The starting design was a 72-residue minibinder that lay against a largely helical face of its target, a bacterial DinB-like domain-containing protein. Every structure and effect on binding described here was a computed estimate, not a measurement.

Target sequence: MRSSRWWRRELSRLGSSLQETGMAEDKNALLQHYRKMRQDILAAIDGLSDELMTEPSLDGWSVKDHLAHLSLWDEIRAGEVLRISAGHDSAWRIDGEQDAAYNAIGHDLRLGLSVEQVRWEFETSRQRLLDAIATATPRGLDASLYGEAGLHSTHEAEHTGWIKRWRGEKGV

Starting binder: RSRNYIERLRRILREHPELKRELDEVIDNVSAPDARPRFKAAADRIIALDPDAAILLDILYTQLERQREFNN

This is the structural model for those sequences.
Amino acid sequence: MRSSRWWRRELSRLGSSLQETGMAEDKNALLQHYRKMRQDILAAIDGLSDELMTEPSLDGWSVKDHLAHLSLWDEIRAGEVLRISAGHDSAWRIDGEQDAAYNAIGHDLRLGLSVEQVRWEFETSRQRLLDAIATATPRGLDASLYGEAGLHSTHEAEHTGWIKRWRGEKGV
Amino acid sequence: RSRNYIERLRRILREHPELKRELDEVIDNVSAPDARPRFKAAADRIIALDPDAAILLDILYTQLERQREFNN
Repeated sequence: MRSSRWWRRELSRLGSSLQETGMAEDKNALLQHYRKMRQDILAAIDGLSDELMTEPSLDGWSVKDHLAHLSLWDEIRAGEVLRISAGHDSAWRIDGEQDAAYNAIGHDLRLGLSVEQVRWEFETSRQRLLDAIATATPRGLDASLYGEAGLHSTHEAEHTGWIKRWRGEKGV
Repeated sequence: RSRNYIERLRRILREHPELKRELDEVIDNVSAPDARPRFKAAADRIIALDPDAAILLDILYTQLERQREFNN
């Protein structure tokens, strides 16, 4: 913390940049956003059997695979919130090709997880994200400091829409 | 240069069987008290060979930690 670059950057902001509420996300709105998205996707998968959860017919993925993918990004995002809140820089400054590679690698490595474990991870990873946001400093609520993971993500809502469409097509 | 990170890691592990053996043992024994330092030591060696492997190893580490918690 004795780096003059770190110290000078903080002082050059003269409080107004670091303390302006217009730069930070509303913590309660952000928590409600993630809780609402989770309510929606849990409703979308309600009543699916384990067999249907593992059927890889949703664009080549199963519903389980989609949940495992979302769980991974919740973990990444939670780590980013903690890291940025603590005064560090984002570790997830990646381009679109690297983003696609992360998704493919995560899918391949998590494909063998059971429905039971994926459901547990789905719940546990979201709780870690919610806890990280709840304890975030004002820096951790500044969306401009985030990389590819993003502080405010709507991506889970897209997966919810895909799952709902898939269920309609299958009549389940 | 190749963007298939999984194939690049497989190549590294084929060329360095001691690293593969270490990762396999850690993954098979995720609850062992030394699992974390053993994973980090192997990962650091792999990253020295291919820095782009850090992405895959971060995912693996997350999976290892969740597996430890799920098992408990």

The binder's fourth helix made most of the interface. Its Ile55, Leu56, Ile59 and Leu60 covered a hydrophobic patch around target Tyr102, Ile105 and Leu109. Further along, binder Arg66 and Glu69 formed salt bridges with target Glu75 and Arg128, respectively, and binder Phe70 rested on target Trp120. From the binder's first helix, Tyr5 and Ile6 reached target Ile105. Each variant was made from the best design so far, called the parent sequence.

The edits I55M+F70E made the predicted hold on the target far looser. Binder Ile55 had touched target Tyr102, and Phe70 had covered target Glu116, Gln117 and Trp120, but the variant could not be placed reliably. Trading an aromatic ring for a carboxylate beside target Glu116 may have been costly, though the methionine could share the blame.

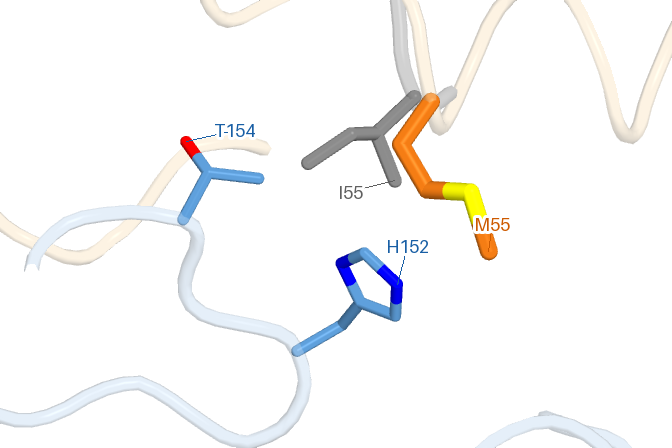
I55M with target His152 and Thr154, the old binder overlaid on the new pose, with the old side chain gray, the new one orange and target residues blue. Dashes in these pictures mark polar contacts in a single prediction; a bond that most other predictions lack is treated as absent in the text.

After Q67H+E69L, the modelled interface was far less stable. Binder Gln67 had hydrogen-bonded to target Gln117, while Glu69 had leaned on target Trp120 and paired with Arg128. No dependable binding arrangement remained. Leucine cannot form a salt bridge and histidine places its polar atoms differently from glutamine, so either edit might have been responsible.

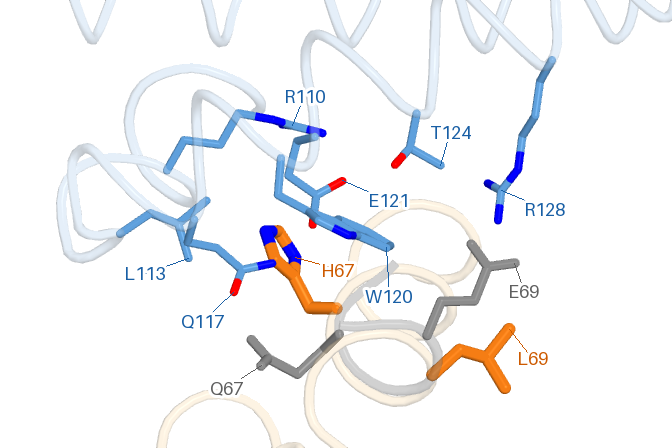
Q67H+E69L among target residues including Gln117, Trp120 and Arg128.

L56E was predicted to make the binder neither tighter nor looser. Binder Leu56 had contacted target Ile105 and Leu109, and the glutamate kept only Ile105. The binder shifted, with Tyr5 leaving target Ile105 and Arg66 leaving target Trp120. Glutamate's methylene groups may have supplied enough packing, but the edit was not kept.

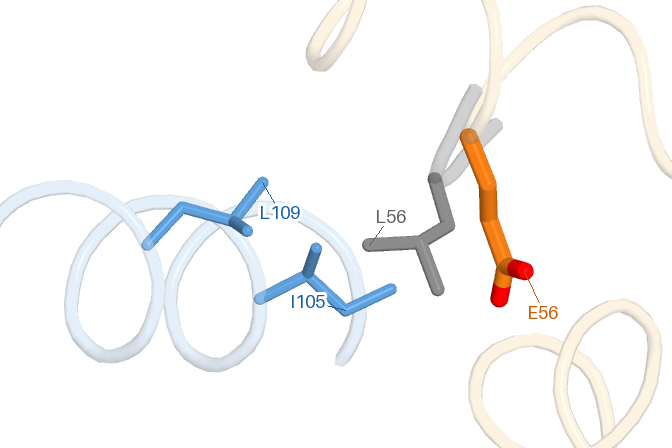
L56E beside target Ile105 and Leu109.

Relative to the parent sequence, R3N+I6E was expected to bind about the same. Binder Arg3, in a loop, had no regular partner, and asparagine only grazed target Glu97. Binder Ile6 had packed against target Ile105 and Asp108, whereas glutamate kept Ile105 but brought a like charge near the aspartate. The binder moved, gaining contacts with target Trp92 and Tyr102 and losing others with Ile105, perhaps an even trade. The parent sequence stayed.

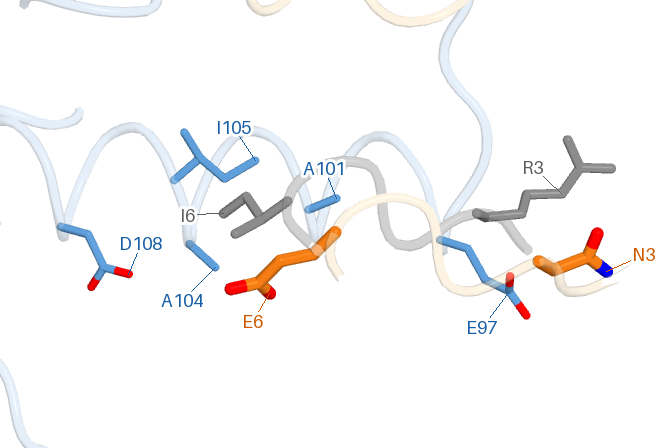
R3N+I6E with target Glu97, Ile105 and Asp108, the old binder overlaid on the new pose.

With Q63F, computed binding improved over the parent sequence. Binder Gln63 had hydrogen-bonded to the backbone of target Leu109, whereas the phenylalanine lay against target Leu109, Arg110 and Leu113. Two leucines and the aliphatic stem of an arginine make a good bed for a ring, which probably outweighed the lost bond. As the binder resettled, it added contacts with target Trp92, Gln98 and Tyr102, while Tyr5 left target Ile105 and Arg66 stopped packing against target Glu75. Q63F was carried forward.

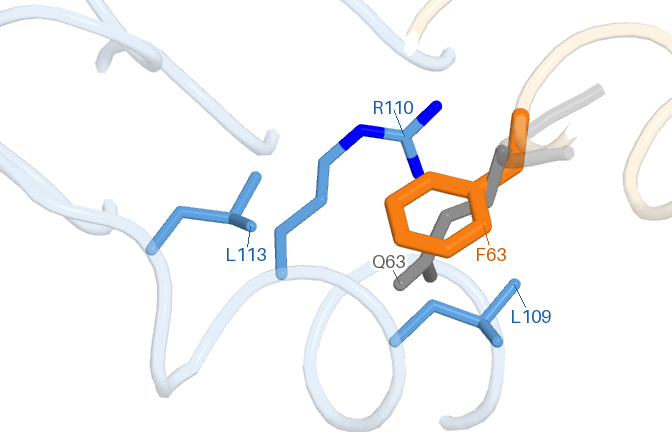
Q63F with target Leu109, Arg110 and Leu113.

Given I59L+F70N, the binder was predicted to bind far worse. Binder Ile59 had nestled among target Leu72, Ile76 and Tyr102, and Phe70 had still covered the site around target Trp120. The variant had no trustworthy placement. Asparagine offers little nonpolar surface and leucine branches differently from isoleucine, so both sites may have suffered.

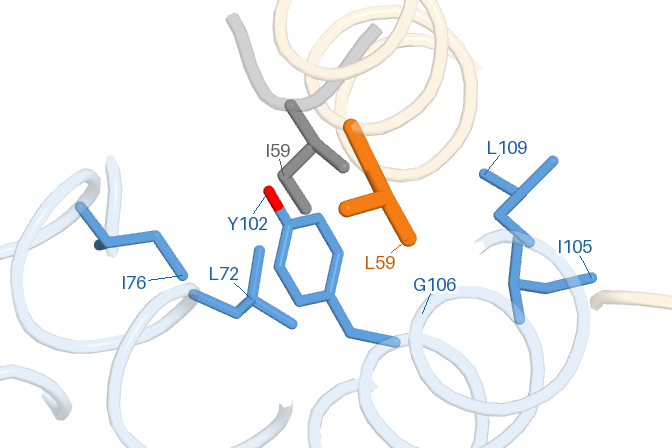
I59L among target residues including Leu72, Ile76 and Tyr102.

The pair I6S+L64F loosened the modelled grip. Binder Ile6 had rested on target Ile105, but serine merely brushed target Ala101, and binder Ile59 lost target Ile76. Neither leucine nor phenylalanine at binder position 64 made lasting contact, so the short serine seemed the likelier cause. The longer glutamate tolerated earlier had still reached target Ile105.

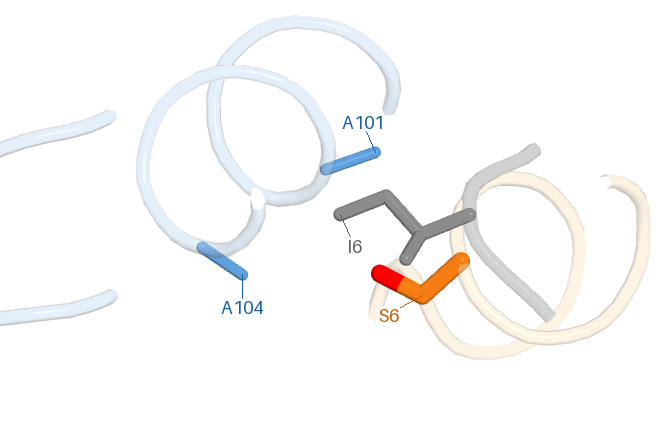
I6S near target Ala101 and Ala104, the old binder overlaid on the new pose.

The interface after P37E+L60A was computed to be far more stable. Binder position 37, in the third helix, had no steady contact before or after. Binder Leu60 had none in this parent sequence either, yet alanine sat against target Leu109. Elsewhere, binder Arg10 gained a salt bridge with target Asp108, Leu56 reached target Ala101, and Arg66 moved its packing from target Trp120 to Glu75. A smaller side chain may have let the helix settle closer, although replacing a helical proline could also have helped the fold. Both edits were kept.

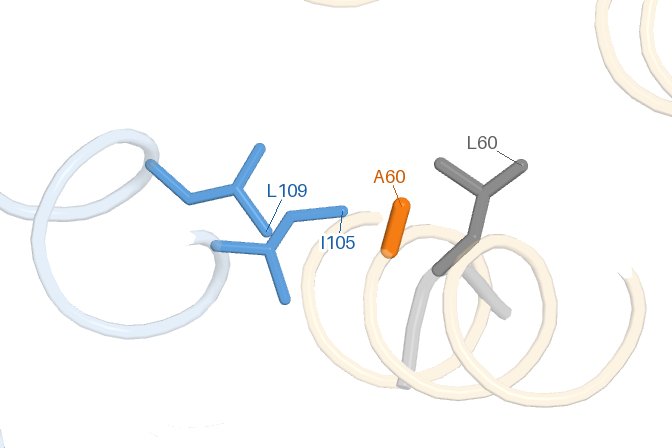
L60A beside target Ile105 and Leu109.

I27M+F70D gave a far looser binder in the prediction. Binder Ile27, in the second helix, had made no consistent contact, while Phe70 had lain over target Glu116, Gln117 and Trp120. No convincing complex emerged. Suspicion fell mainly on the aspartate, which removed the ring and could be repelled by target Glu116.

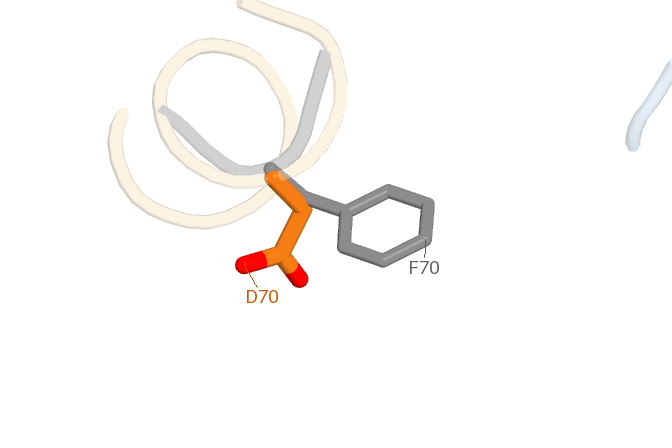
F70D, the old binder overlaid on the new pose, with no target residue near enough to draw.

Compared with the parent sequence, Y5H+I59W was expected to bind far worse. Binder Tyr5 had hydrogen-bonded to target Asp95 and touched Glu97 and Gln98, and binder Ile59 had fitted between target Leu72, Tyr102 and Ile105. The variant's position on the target was uncertain. Tryptophan was plausibly too bulky for that hollow, though it was not tested alone.

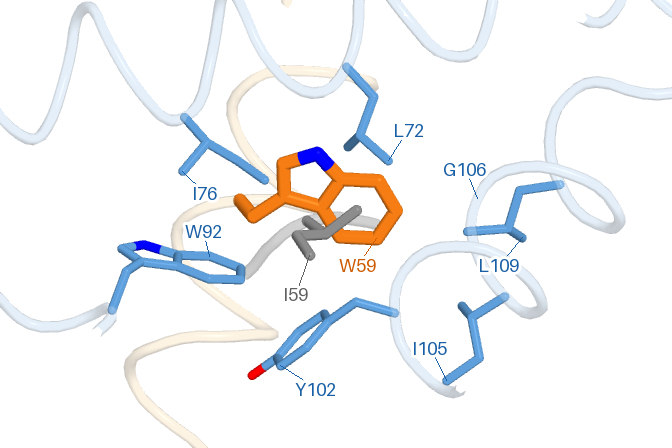
I59W among target residues including Leu72, Tyr102 and Ile105.

With Y5Q+T62Y, predicted binding deteriorated sharply. The edits replaced binder Tyr5, beside target Asp95, Glu97 and Gln98, and binder Thr62, which had sat against target Glu75. The modelled complex was too doubtful to show new contacts. One possibility is that tyrosine needed more room than the threonine left.

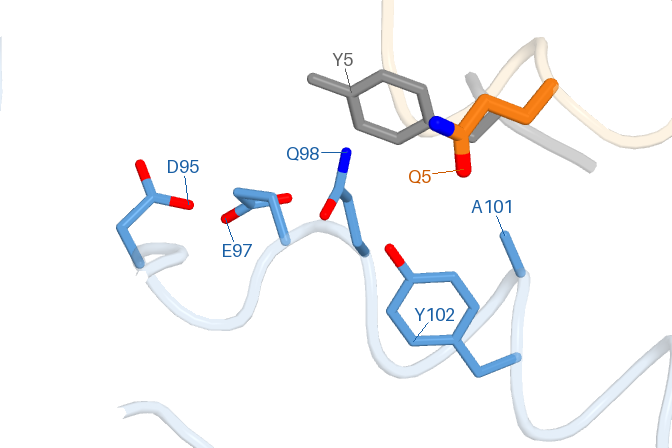
Y5Q near target residues including Asp95, Glu97 and Gln98.

On receiving T62I+F70V, the binder was computed to bind far worse. Binder Thr62 had met target Glu75 and Phe70 the surface around target Trp120, but the variant found no reliable seat. Isoleucine removed a hydroxyl near an acidic residue, and valine, although hydrophobic, may have been too short to stand in for a ring.

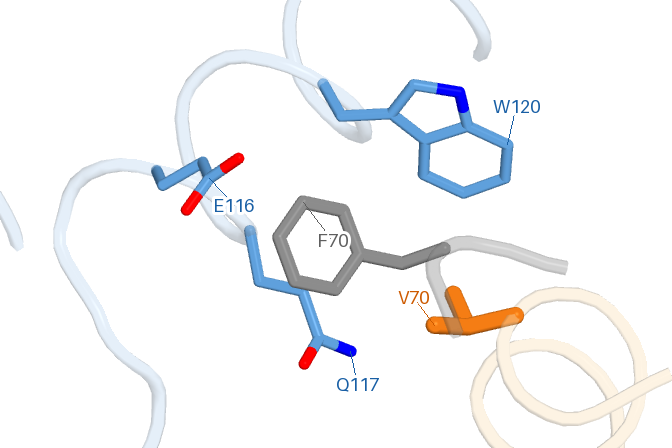
F70V with target Glu116, Gln117 and Trp120.

The edits Y5K+I27F left the predicted hold about the same. Binder Lys5 gave up the tyrosine's contacts with target Asp95 and Glu97, but both packed against and hydrogen-bonded to target Gln98. Binder Phe27 reached target Leu109, which isoleucine had not, while Gln67 lost its hydrogen bond to target Gln117. Gains and losses may have cancelled, and the parent sequence was unchanged.

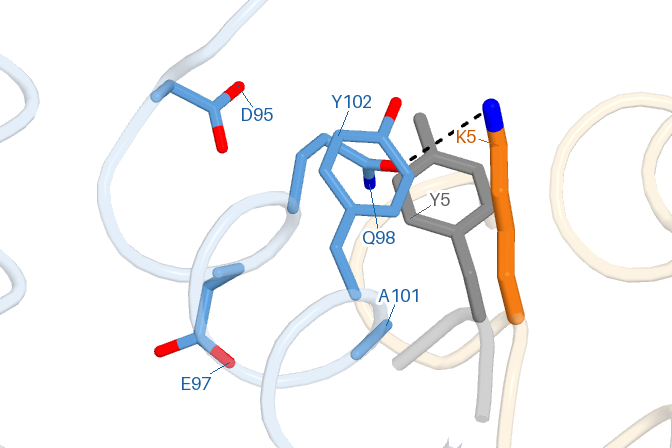
Y5K near target residues including Asp95, Glu97 and Gln98.

After I27F+F70Y, the modelled interface was more stable. Binder position 27 went from no regular contact to skimming target Leu109. Binder Tyr70 kept the ring contacts with target Gln117 and Trp120 but not Glu116, and binder Gln67 lost its packing against target Leu113. These contacts did not explain the gain, though a hydroxyl might suit the ring's partly polar surroundings. Both edits entered the parent sequence.

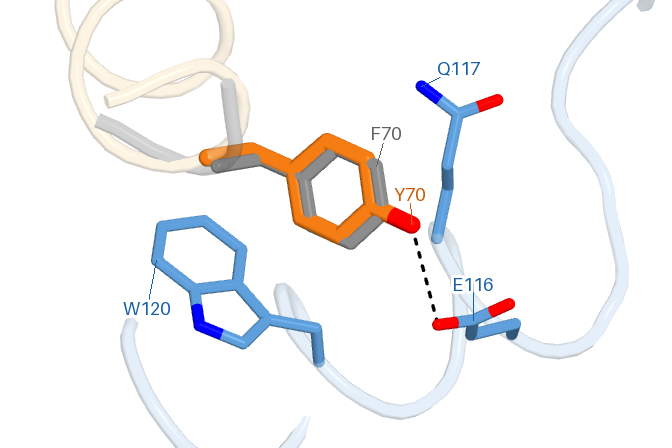
F70Y with target Glu116, Gln117 and Trp120.

A60W+Y70W was predicted to make a looser binder. Binder Ala60 had by now only lightly touched target Leu109, and tryptophan pressed against it. Binder Trp70 kept the tyrosine's partners, added target Glu116 and hydrogen-bonded to target Gln117. However, binder Ile6 lost target Ala104 and Ile55 lost target Gln98, suggesting that the larger rings gained local contact at the expense of the fit elsewhere. Neither was kept.

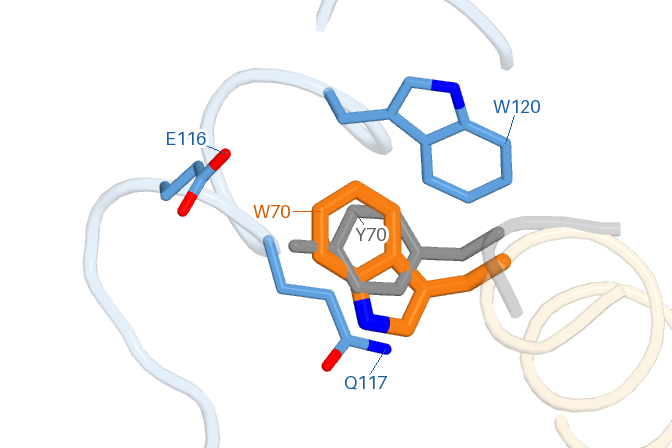
Y70W with target Glu116, Gln117 and Trp120.

The best design overall carried I27F+P37E+L60A+Q63F+F70Y. It was predicted to bind far better than the start, with a confidently modelled interface.

Final binder: RSRNYIERLRRILREHPELKRELDEVFDNVSAPDARERFKAAADRIIALDPDAAILLDIAYTFLERQREYNN

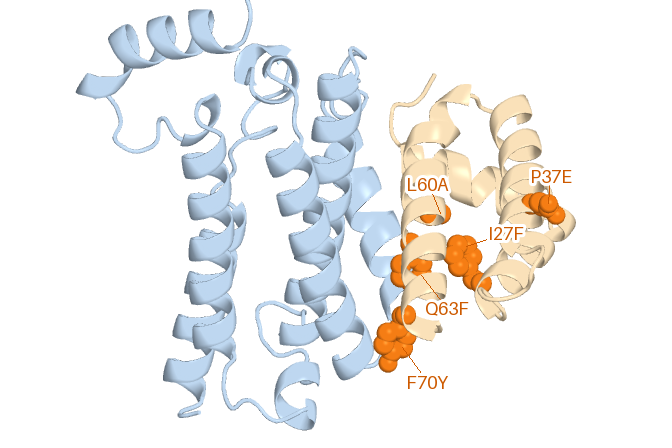
The whole final complex, with the target pale blue, the binder pale orange and side chains that differ from the start as orange spheres.

For this target, the predictions favored a binder whose fourth helix laid nonpolar side chains of moderate size, Ile55, Leu56 and Ile59, over target Tyr102 and its neighbours, although position 56 tolerated glutamate. They favored phenylalanine at binder position 63 against target Leu109, Arg110 and Leu113, the only gain traced to a single edit, and phenylalanine or tyrosine at 70 against target Gln117 and Trp120. A small alanine at binder position 60 did well together with Glu37, as did Phe27 together with Tyr70. Around this core, the best model kept binder Ile6 on target Ile105, Thr62 and Arg66 against target Glu75, and Arg10 paired with target Asp108.

The evidence on what to avoid came from paired edits and was therefore less certain. Most consistently, the predictions disfavored nonaromatic residues at binder position 70. They also went against variants that replaced Ile59 or Thr62, shortened position 6 to serine, changed Gln67 and Glu69 together, or put tryptophan at both 60 and 70.